# Editing a nanobody against a DUF5071 domain-containing protein

Target, a DUF5071 domain-containing protein from Gammaproteobacteria: MEEAQTAAPQKAGICWIQEAQWPRLLDIAEDHDLLESTWEEWRAKTEEMIEVFATRQIFIDRVEVDVEELLAWCNEKGKPVNASSRAEYVTAKMMAQKALPSAD

Starting nanobody, numbered sequentially along the chain: EVQLVESGGGLVQPGGSLRLSCAASGSIDIISSPAWYRQAPGKGRELVAGIDSDGDTDYADSVKGRFTISRDNAKNTLYLQMNSLRPEDTAVYYCAFYFRASSTDITFAYWGQGTLVTVSS

A model of the two together, with the target as the first chain:
């Protein structure tokens, strides 16, 4: 008989694209029509969302994604570049990150 | 809110087996990528085994062939079958679930409190 355990304080992450790569992302993404046409629009909306979550004690990390690496990963997996595959790539990056020892 | 229920840890002799379980419940209605991590005393937390959203499994080289990760999608329950246990497998084992809500591209990670596995003569 094992006890139920409530999860400890958590990590969250979101795909973060540098300004210089935004035009390339729009060029390769199948969902480009759903993406903000400018990096500044996207950045502003994304940072507002990060701030909203922060007021609720949920701290979202900006997981930097290189667009060419994302494309290569998607091609290897046989997936288009879209919101789902970007999130999957971010998840894989977060899972592979080495935790610091005794990070208490 | 997500709740995790871990079970299956304990003391076992070298060469023995244990099966760890971790059930996730709460506000989960999305794709998840579950994983087991472990942390030995004085060391960093390392990935032991994971399942991606496509169901592909990945294992640390040190456990490949001895450990098997699996899940029951209907129950959002993650398992780790640990065979041929060695003293170096002694660690606190943590389950983790990485998920996103269907309407957002945020990945959330939840971790259990851990269960101790001790492999000793």
């Amino acid at each position: 008989m094992e006890e139920a355990q409530t999860a400890a304080p958590q990590k969250a992450g979101i795909c973060w694209i540098q300004e210089a790569q935004w035009p390339r992302l729009l060029d390769i993404a199948e969902d480009h029509d759903l993406l903000e046409s400018t990096w500044e629009e996207w950045r502003a909306k994304t940072e507002e969302m990060i701030e909203v979550f922060a007021t609720r004690q949920i701290f979202i990390d900006r997981v930097e994604v290189d667009v060419e690496e994302l494309l290569a990963w998607c091609n290897e997996k046989g997936k288009p570049v879209n919101a789902s595959s970007r999130a999957e790539y971010v998840t894989a990056k977060m899972m592979a990150q080495k935790a610091l020892p005794s990070a208490d | 809110e997500v709740q995790l229920v871990e079970s299956g840890g304990g003391l076992v002799q070298p060469g023995g087996s244990l099966r760890l379980s971790c059930a996730a419940s709460g506000s989960i209605d999305i794709i998840s990528s579950p994983a087991w991590y472990r942390q030995a005393p004085g060391k960093g937390r390392e990935l032991v085994a994971g399942i991606d959203s496509d169901g592909d499994t990945d294992y640390a080289d040190s456990v490949k062939g001895r450990f098997t990760i699996s899940r029951d999608n209907a129950k959002n329950t993650l398992y780790l079958q640990m065979n041929s246990l060695r003293p170096e497998d002694t660690a606190v084992y943590y389950c983790a679930f990485y998920f996103r809500a269907s309407s957002t591209d945020i990945t959330f990670a939840y971790w259990g409190q851990g269960t101790l596995v001790t492999v000793s003569s």

Every structure and outcome here is a computed prediction, with no laboratory measurement behind it.

## 1. A109E

The edit A109E, in the binder's CDR3 loop, would impair recognition of the target. True?

Result: Not true; predicted recognition improves. Ala109 rests against the target's Lys11 and pairs with it backbone to backbone. Glu109 keeps both contacts, adding a hydrogen bond to the backbone of target Gln10 and a salt bridge to target Lys98. The binder shifts, and its Trp111 loses a backbone bond to target Ala8, but the new charge pair probably helps outweigh that. This candidate becomes the best design so far.

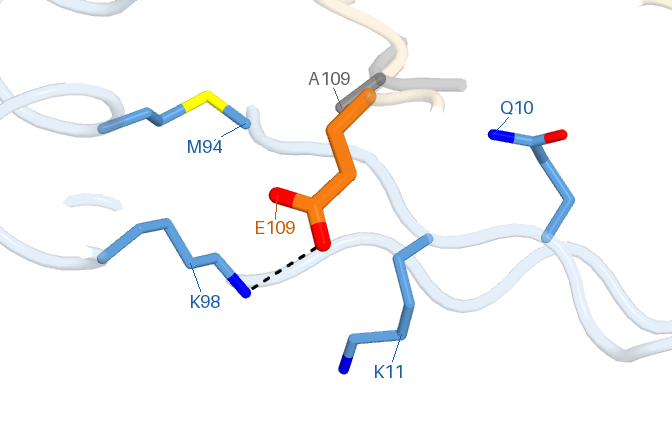
A109E, with the old side chain in gray, the new one in orange, and target Gln10, Lys11, Met94 and Lys98 in blue. These views use one predicted model apiece and draw its polar contacts as dashes; only those that persist from model to model count as bonds in the text.

## 2. Y110N

Does the binder attach better after Y110N, next door in CDR3?

Result: No, it is predicted to attach about as before. Tyr110 lies against the target's Gln10, whereas the smaller Asn110 hydrogen-bonds to it. The exchange appears even, and Tyr110 stays.

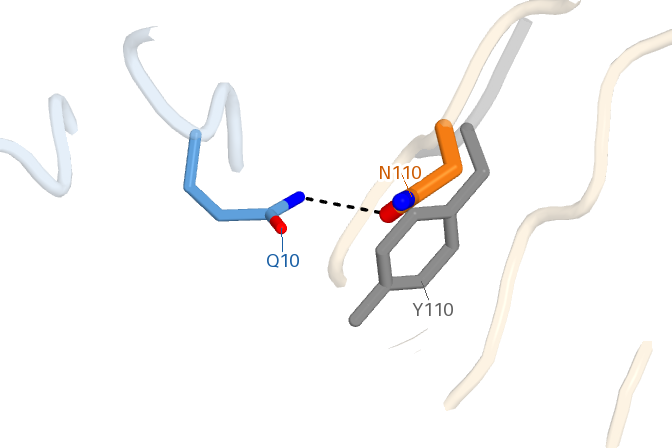
Y110N beside target Gln10.

## 3. S32N

Should we worry that S32N, in CDR1, might wreck binding?

Result: Yes, binding is predicted to worsen sharply. Neither serine nor asparagine makes lasting contact with the target here, so the contacts do not explain the loss. The loop's own shape may be affected.

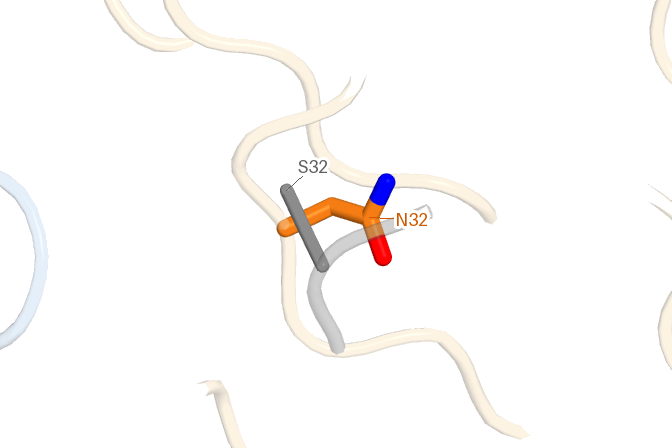
S32N, with no target residue near enough to draw.

## 4. S53N and R100H

Together, S53N in CDR2 and R100H in CDR3 would impair recognition. True?

Result: True; predicted recognition falls steeply. Asn53 keeps the serine's hydrogen bond to target Glu88, and His100 touches target Ala87 as the arginine does. Yet the binder moves, and its framework Tyr37 loses its hold on target Met95 and Lys98. Neither edit can be blamed individually.

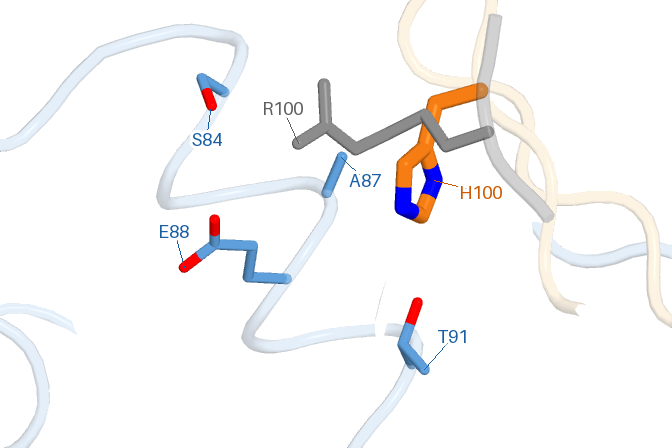
R100H with target Ser84, Ala87, Glu88 and Thr91.

## 5. F108M

Can you say whether F108M, in CDR3, makes the binder attach better?

Result: No, the modelled attachment is far weaker. Phe108 lies against the target's Gln10 and Ala12, while Met108 reaches toward Pro9, Phe53 and Ile58 instead. The binder also loses the hydrogen bonds from Tyr37 to target Met95 and from Thr107 to target Thr91. A flexible chain may position the loop less well than a flat ring.

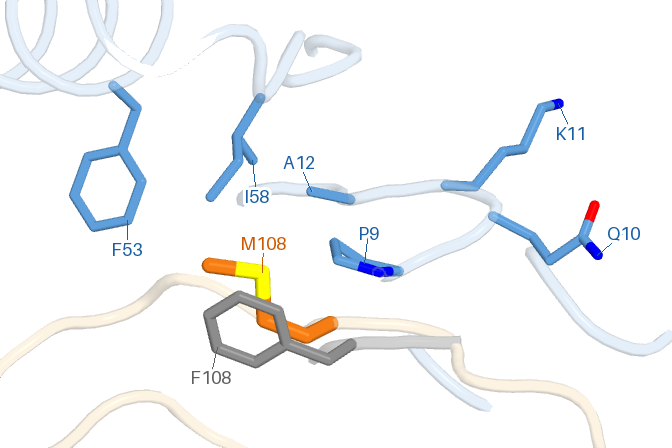
F108M with target Pro9, Gln10, Lys11, Ala12, Phe53 and Ile58.

## 6. R100I

Is there reason to fear for binding with R100I, in CDR3?

Result: Yes, binding is expected to worsen. Ile100 keeps the arginine's contact with target Ala87 and adds one with Glu88, but binder residues 108 and 109 both let go of target Gln10. Removing a positive charge near Glu88 might contribute, though the arginine shows no salt bridge there.

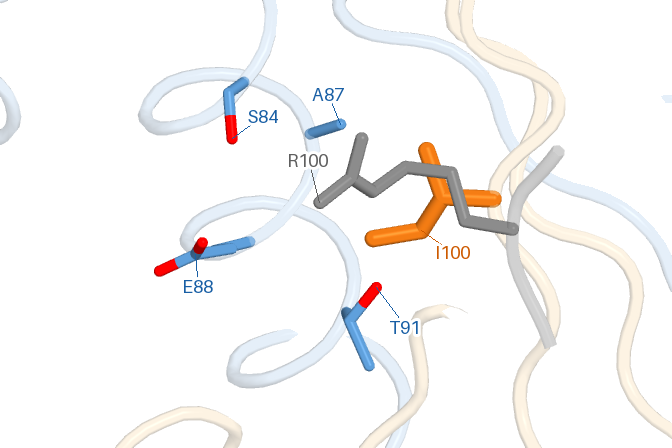
R100I with target Ser84, Ala87, Glu88 and Thr91.

## 7. F108L

Placing leucine in CDR3 through F108L would impair recognition. True?

Result: True, and the predicted loss is large. Leu108 touches only the target's Pro9, giving up the ring's contacts with Gln10 and Ala12, and the binder shifts. With methionine also faring badly, hydrophobicity alone seems insufficient here; the ring's shape probably matters.

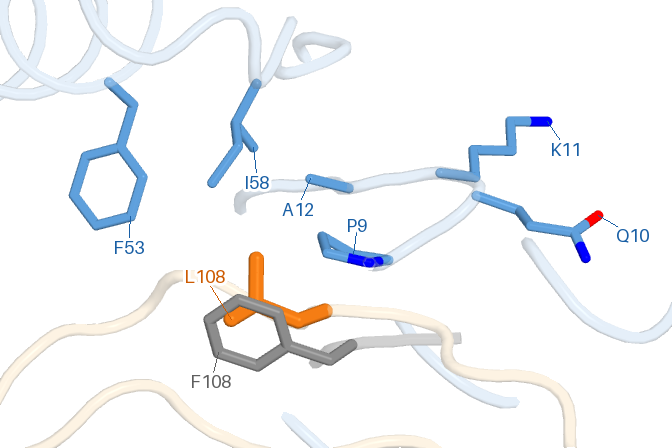
F108L with target Pro9, Gln10, Lys11, Ala12, Phe53 and Ile58.

## 8. T107L

Does T107L, also in CDR3, give a binder that attaches better?

Result: No, it is predicted to attach much less well. Thr107 pairs with the backbone of target Gly13, hydrogen-bonds to Thr91 and nestles against Thr91 and Met94 on a target helix. Leu107 keeps the backbone pairing but meets Ala87 and Val90 instead, and the binder is displaced. Leucine may be too long for this space.

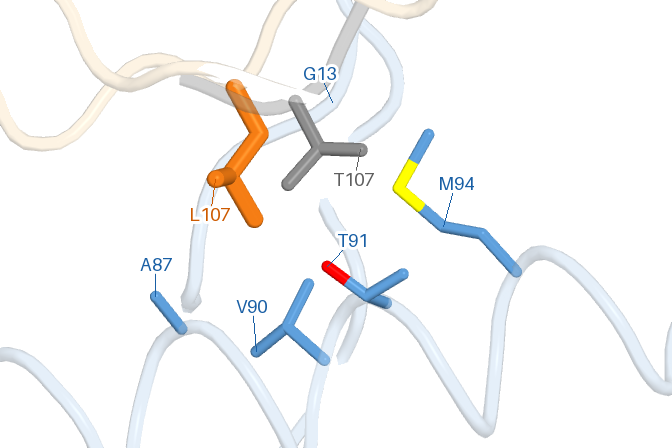
T107L with target Gly13, Ala87, Val90, Thr91 and Met94.

## 9. Y98F and T107V

Should we worry about making two CDR3 edits, Y98F and T107V?

Result: No, the pair should enhance binding, according to the prediction. Phe98 retains the tyrosine's contacts with target Thr91, Met94 and Met95 and adds Lys98. Val107 gives up the hydrogen bond to Thr91, but keeps the threonine's other contacts and adds target Ala87 and Val90.

Both edits remove a hydroxyl while roughly preserving shape, which plausibly suits this largely nonpolar helix face. Their separate contributions are unknown, and both join A109E in the best design so far.

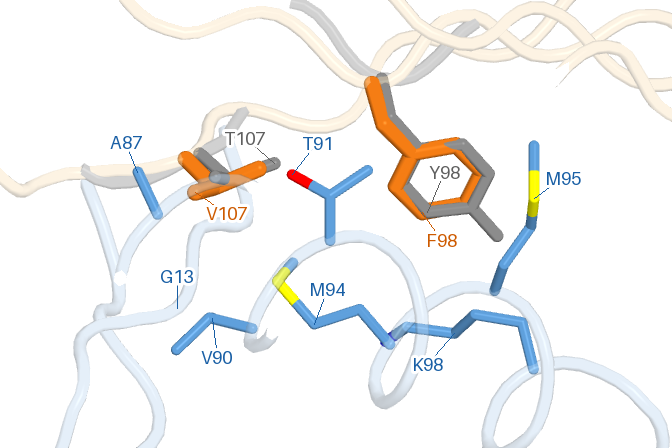
T107V and Y98F with target Gly13, Ala87, Val90, Thr91, Met94, Met95 and Lys98.

## 10. D54S and R100Y

Combining D54S in CDR2 with R100Y in CDR3 would impair recognition. True?

Result: Not true; predicted recognition holds about steady. Ser54 only grazes target Lys79, losing the aspartate's salt bridges to Lys77 and Lys79 but also its like-charge encounter with Glu88. Where Arg100 leans on target Ser84 and Ala87, Tyr100 touches Ala87 and hydrogen-bonds to Ser84 and Glu88. Gains and losses may cancel, and neither edit is kept.

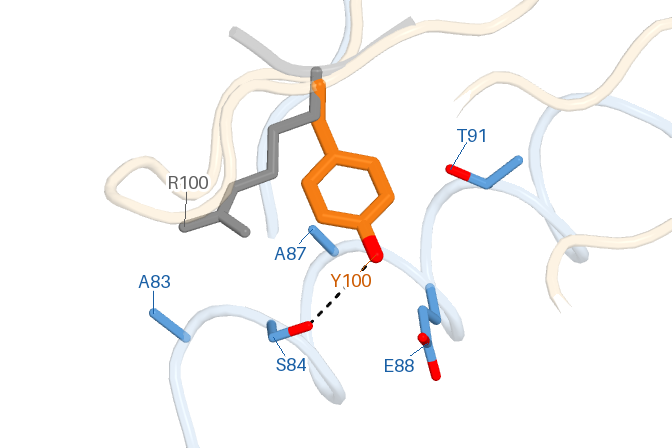
R100Y with target Ala83, Ser84, Ala87, Glu88 and Thr91.

## 11. E109K

Does the binder attach better once E109K reverses this CDR3 charge?

Result: No, it is expected to attach less well. Lys109 retains only the backbone pairing with target Lys11. The salt bridge to target Lys98 disappears, as do that residue's contacts with the binder's Tyr37, Arg45 and Phe98. This suggests that Glu109 holds the target's lysine where other binder residues can meet it.

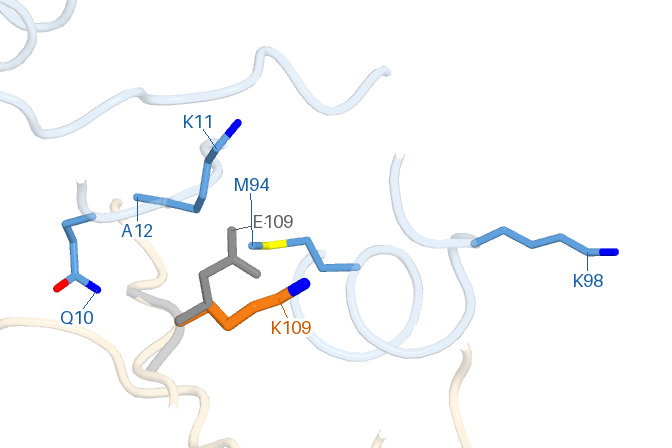
E109K with target Gln10, Lys11, Ala12, Met94 and Lys98.

## 12. I51F

Might I51F, in CDR2, be a danger to binding?

Result: Yes, predicted binding drops greatly. Ile51 just brushes the target's Met95, and Phe51 has no persistent target contact. The binder shifts, and its Asp52 loses a salt bridge to target Lys77. The larger ring may disturb the nanobody's own packing.

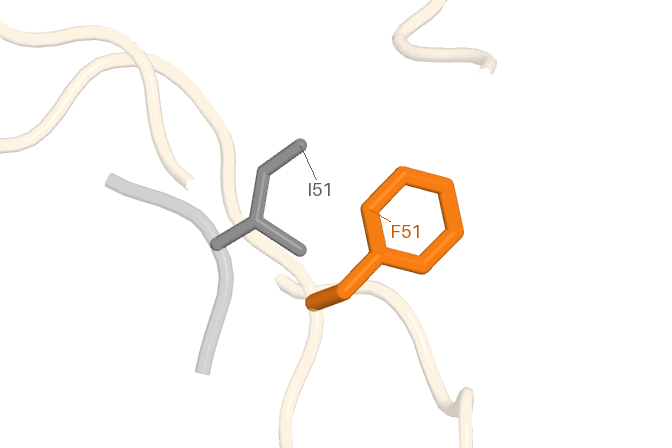
I51F, with no target residue within drawing range.

## 13. F98L

The CDR3 edit F98L would impair recognition. True?

Result: True; predicted recognition is severely impaired. The binder's Phe98 spans target Thr91, Met94, Met95 and Lys98. With leucine, the complex cannot be modelled reliably, so the new contacts are unknown. Covering this helix face probably takes a broad aromatic ring.

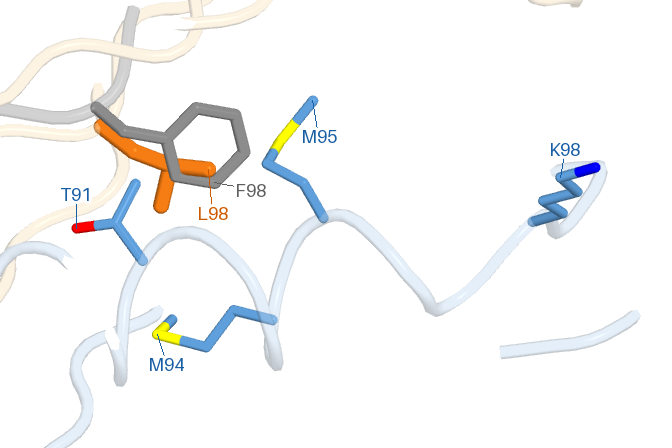
F98L with target Thr91, Met94, Met95 and Lys98.

## 14. E109L

Would you expect better attachment after E109L, in CDR3?

Result: No, the computed attachment is much poorer. Leu109 forms backbone bonds with target Gln10 and Lys11 but cannot replace the glutamate's salt bridge. The binder's Arg45 and Phe98 again release target Lys98, suggesting that backbone pairing does not make up for the missing charge.

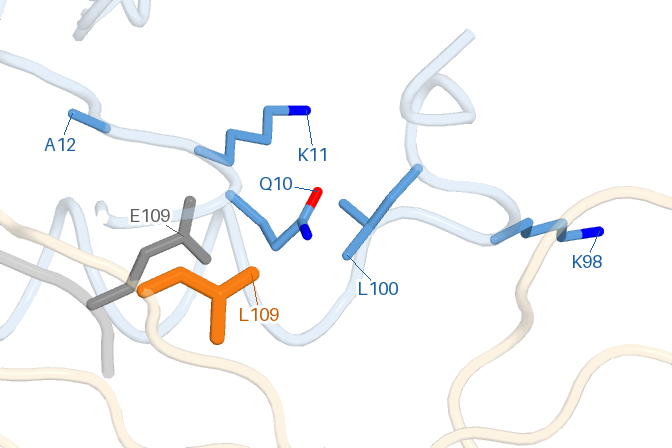
E109L with target Gln10, Lys11, Ala12, Lys98 and Leu100.

## 15. S53Q and Y110L

Should S53Q in CDR2, together with Y110L in CDR3, worry us?

Result: No, the pair seems to leave predicted binding alone. Gln53 still touches target Glu88, without the serine's hydrogen bond, and Leu110 drops the tyrosine's contact with target Gln10. Neither lost contact appears essential, but the edits are not carried forward.

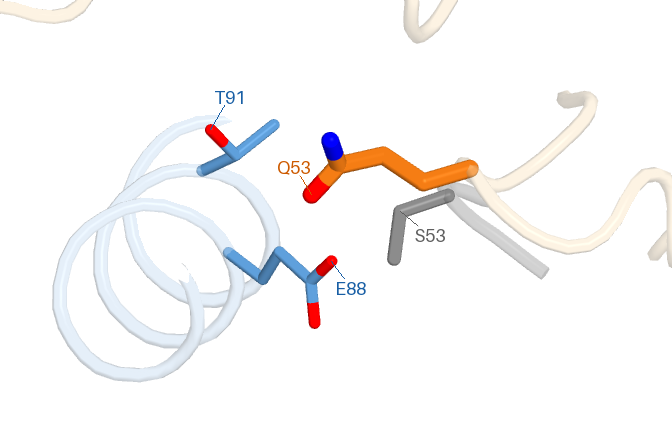
S53Q with target Glu88 and Thr91.

## 16. E109Y

An aromatic ring introduced into CDR3 by E109Y would impair recognition. True?

Result: True; recognition is predicted to suffer heavily. Tyr109 pairs with the target's backbone at Gln10 and Lys11 and reaches Leu100, but the salt bridge to Lys98 is gone and the binder shifts. Every replacement for Glu109 points to the value of its negative charge, though the contacts leave unclear why lysine costs less than leucine or tyrosine.

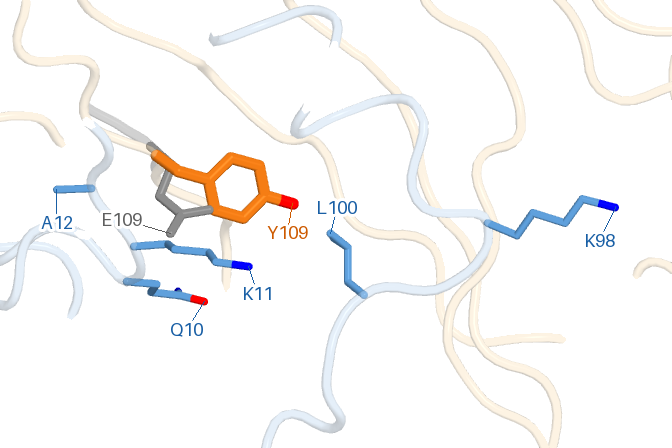
E109Y with target Gln10, Lys11, Ala12, Lys98 and Leu100.

## 17. Y110E

Does the binder attach better with Y110E, in CDR3?

Result: Yes, it is predicted to attach better. Glu110 hydrogen-bonds to the target's Gln10, where the tyrosine simply rests against it. Asparagine makes such a bond without benefit in an earlier candidate, so the bond alone is an unlikely explanation. The negative charge may help, although no salt bridge appears. The edit is kept.

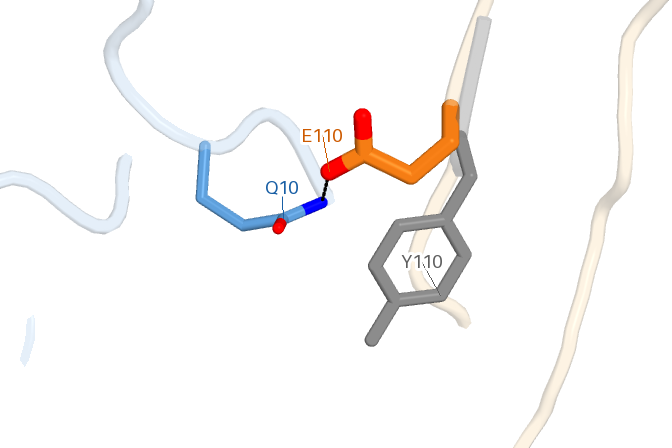
Y110E beside target Gln10.

## What this target wants from a binder

The best design overall carries Y98F, T107V, A109E and Y110E. Its interface is modelled with confidence, and its predicted binding is far better than the starting nanobody's.

Final sequence: EVQLVESGGGLVQPGGSLRLSCAASGSIDIISSPAWYRQAPGKGRELVAGIDSDGDTDYADSVKGRFTISRDNAKNTLYLQMNSLRPEDTAVYYCAFFFRASSTDIVFEEWGQGTLVTVSS

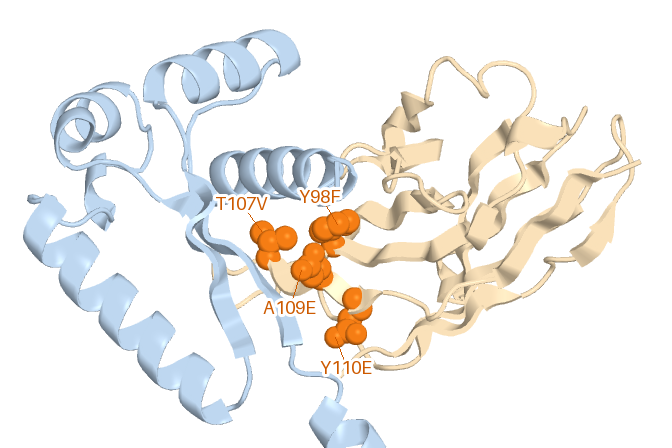
The whole final complex, with the target in pale blue, the binder in pale orange and the side chains that differ from the start as orange spheres.

The predictions favor a CDR3 that pairs with the target's strand at Lys11 and Gly13 while covering the helix face from Val90 to Lys98. That calls for aromatic rings at binder positions 98 and 108 and a compact side chain such as valine at 107. They also favor glutamate at 109, facing target Lys98, and at 110, beside target Gln10.

Other binder contacts are present but less well tested. Ile106 sits against target Met49, Phe53 and Ile60; Tyr37 and Arg45 bond to the target's backbone at Met95 and Lys98; and Asp52 and Asp54 pair with target Lys77 and Lys79.

The predictions argue against leucine at 98, 107 or 108, methionine at 108, isoleucine at 100, and removing the negative charge at 109. They also favor keeping the binder's Ser32 and Ile51, where the edits tried are costly despite little or no target contact.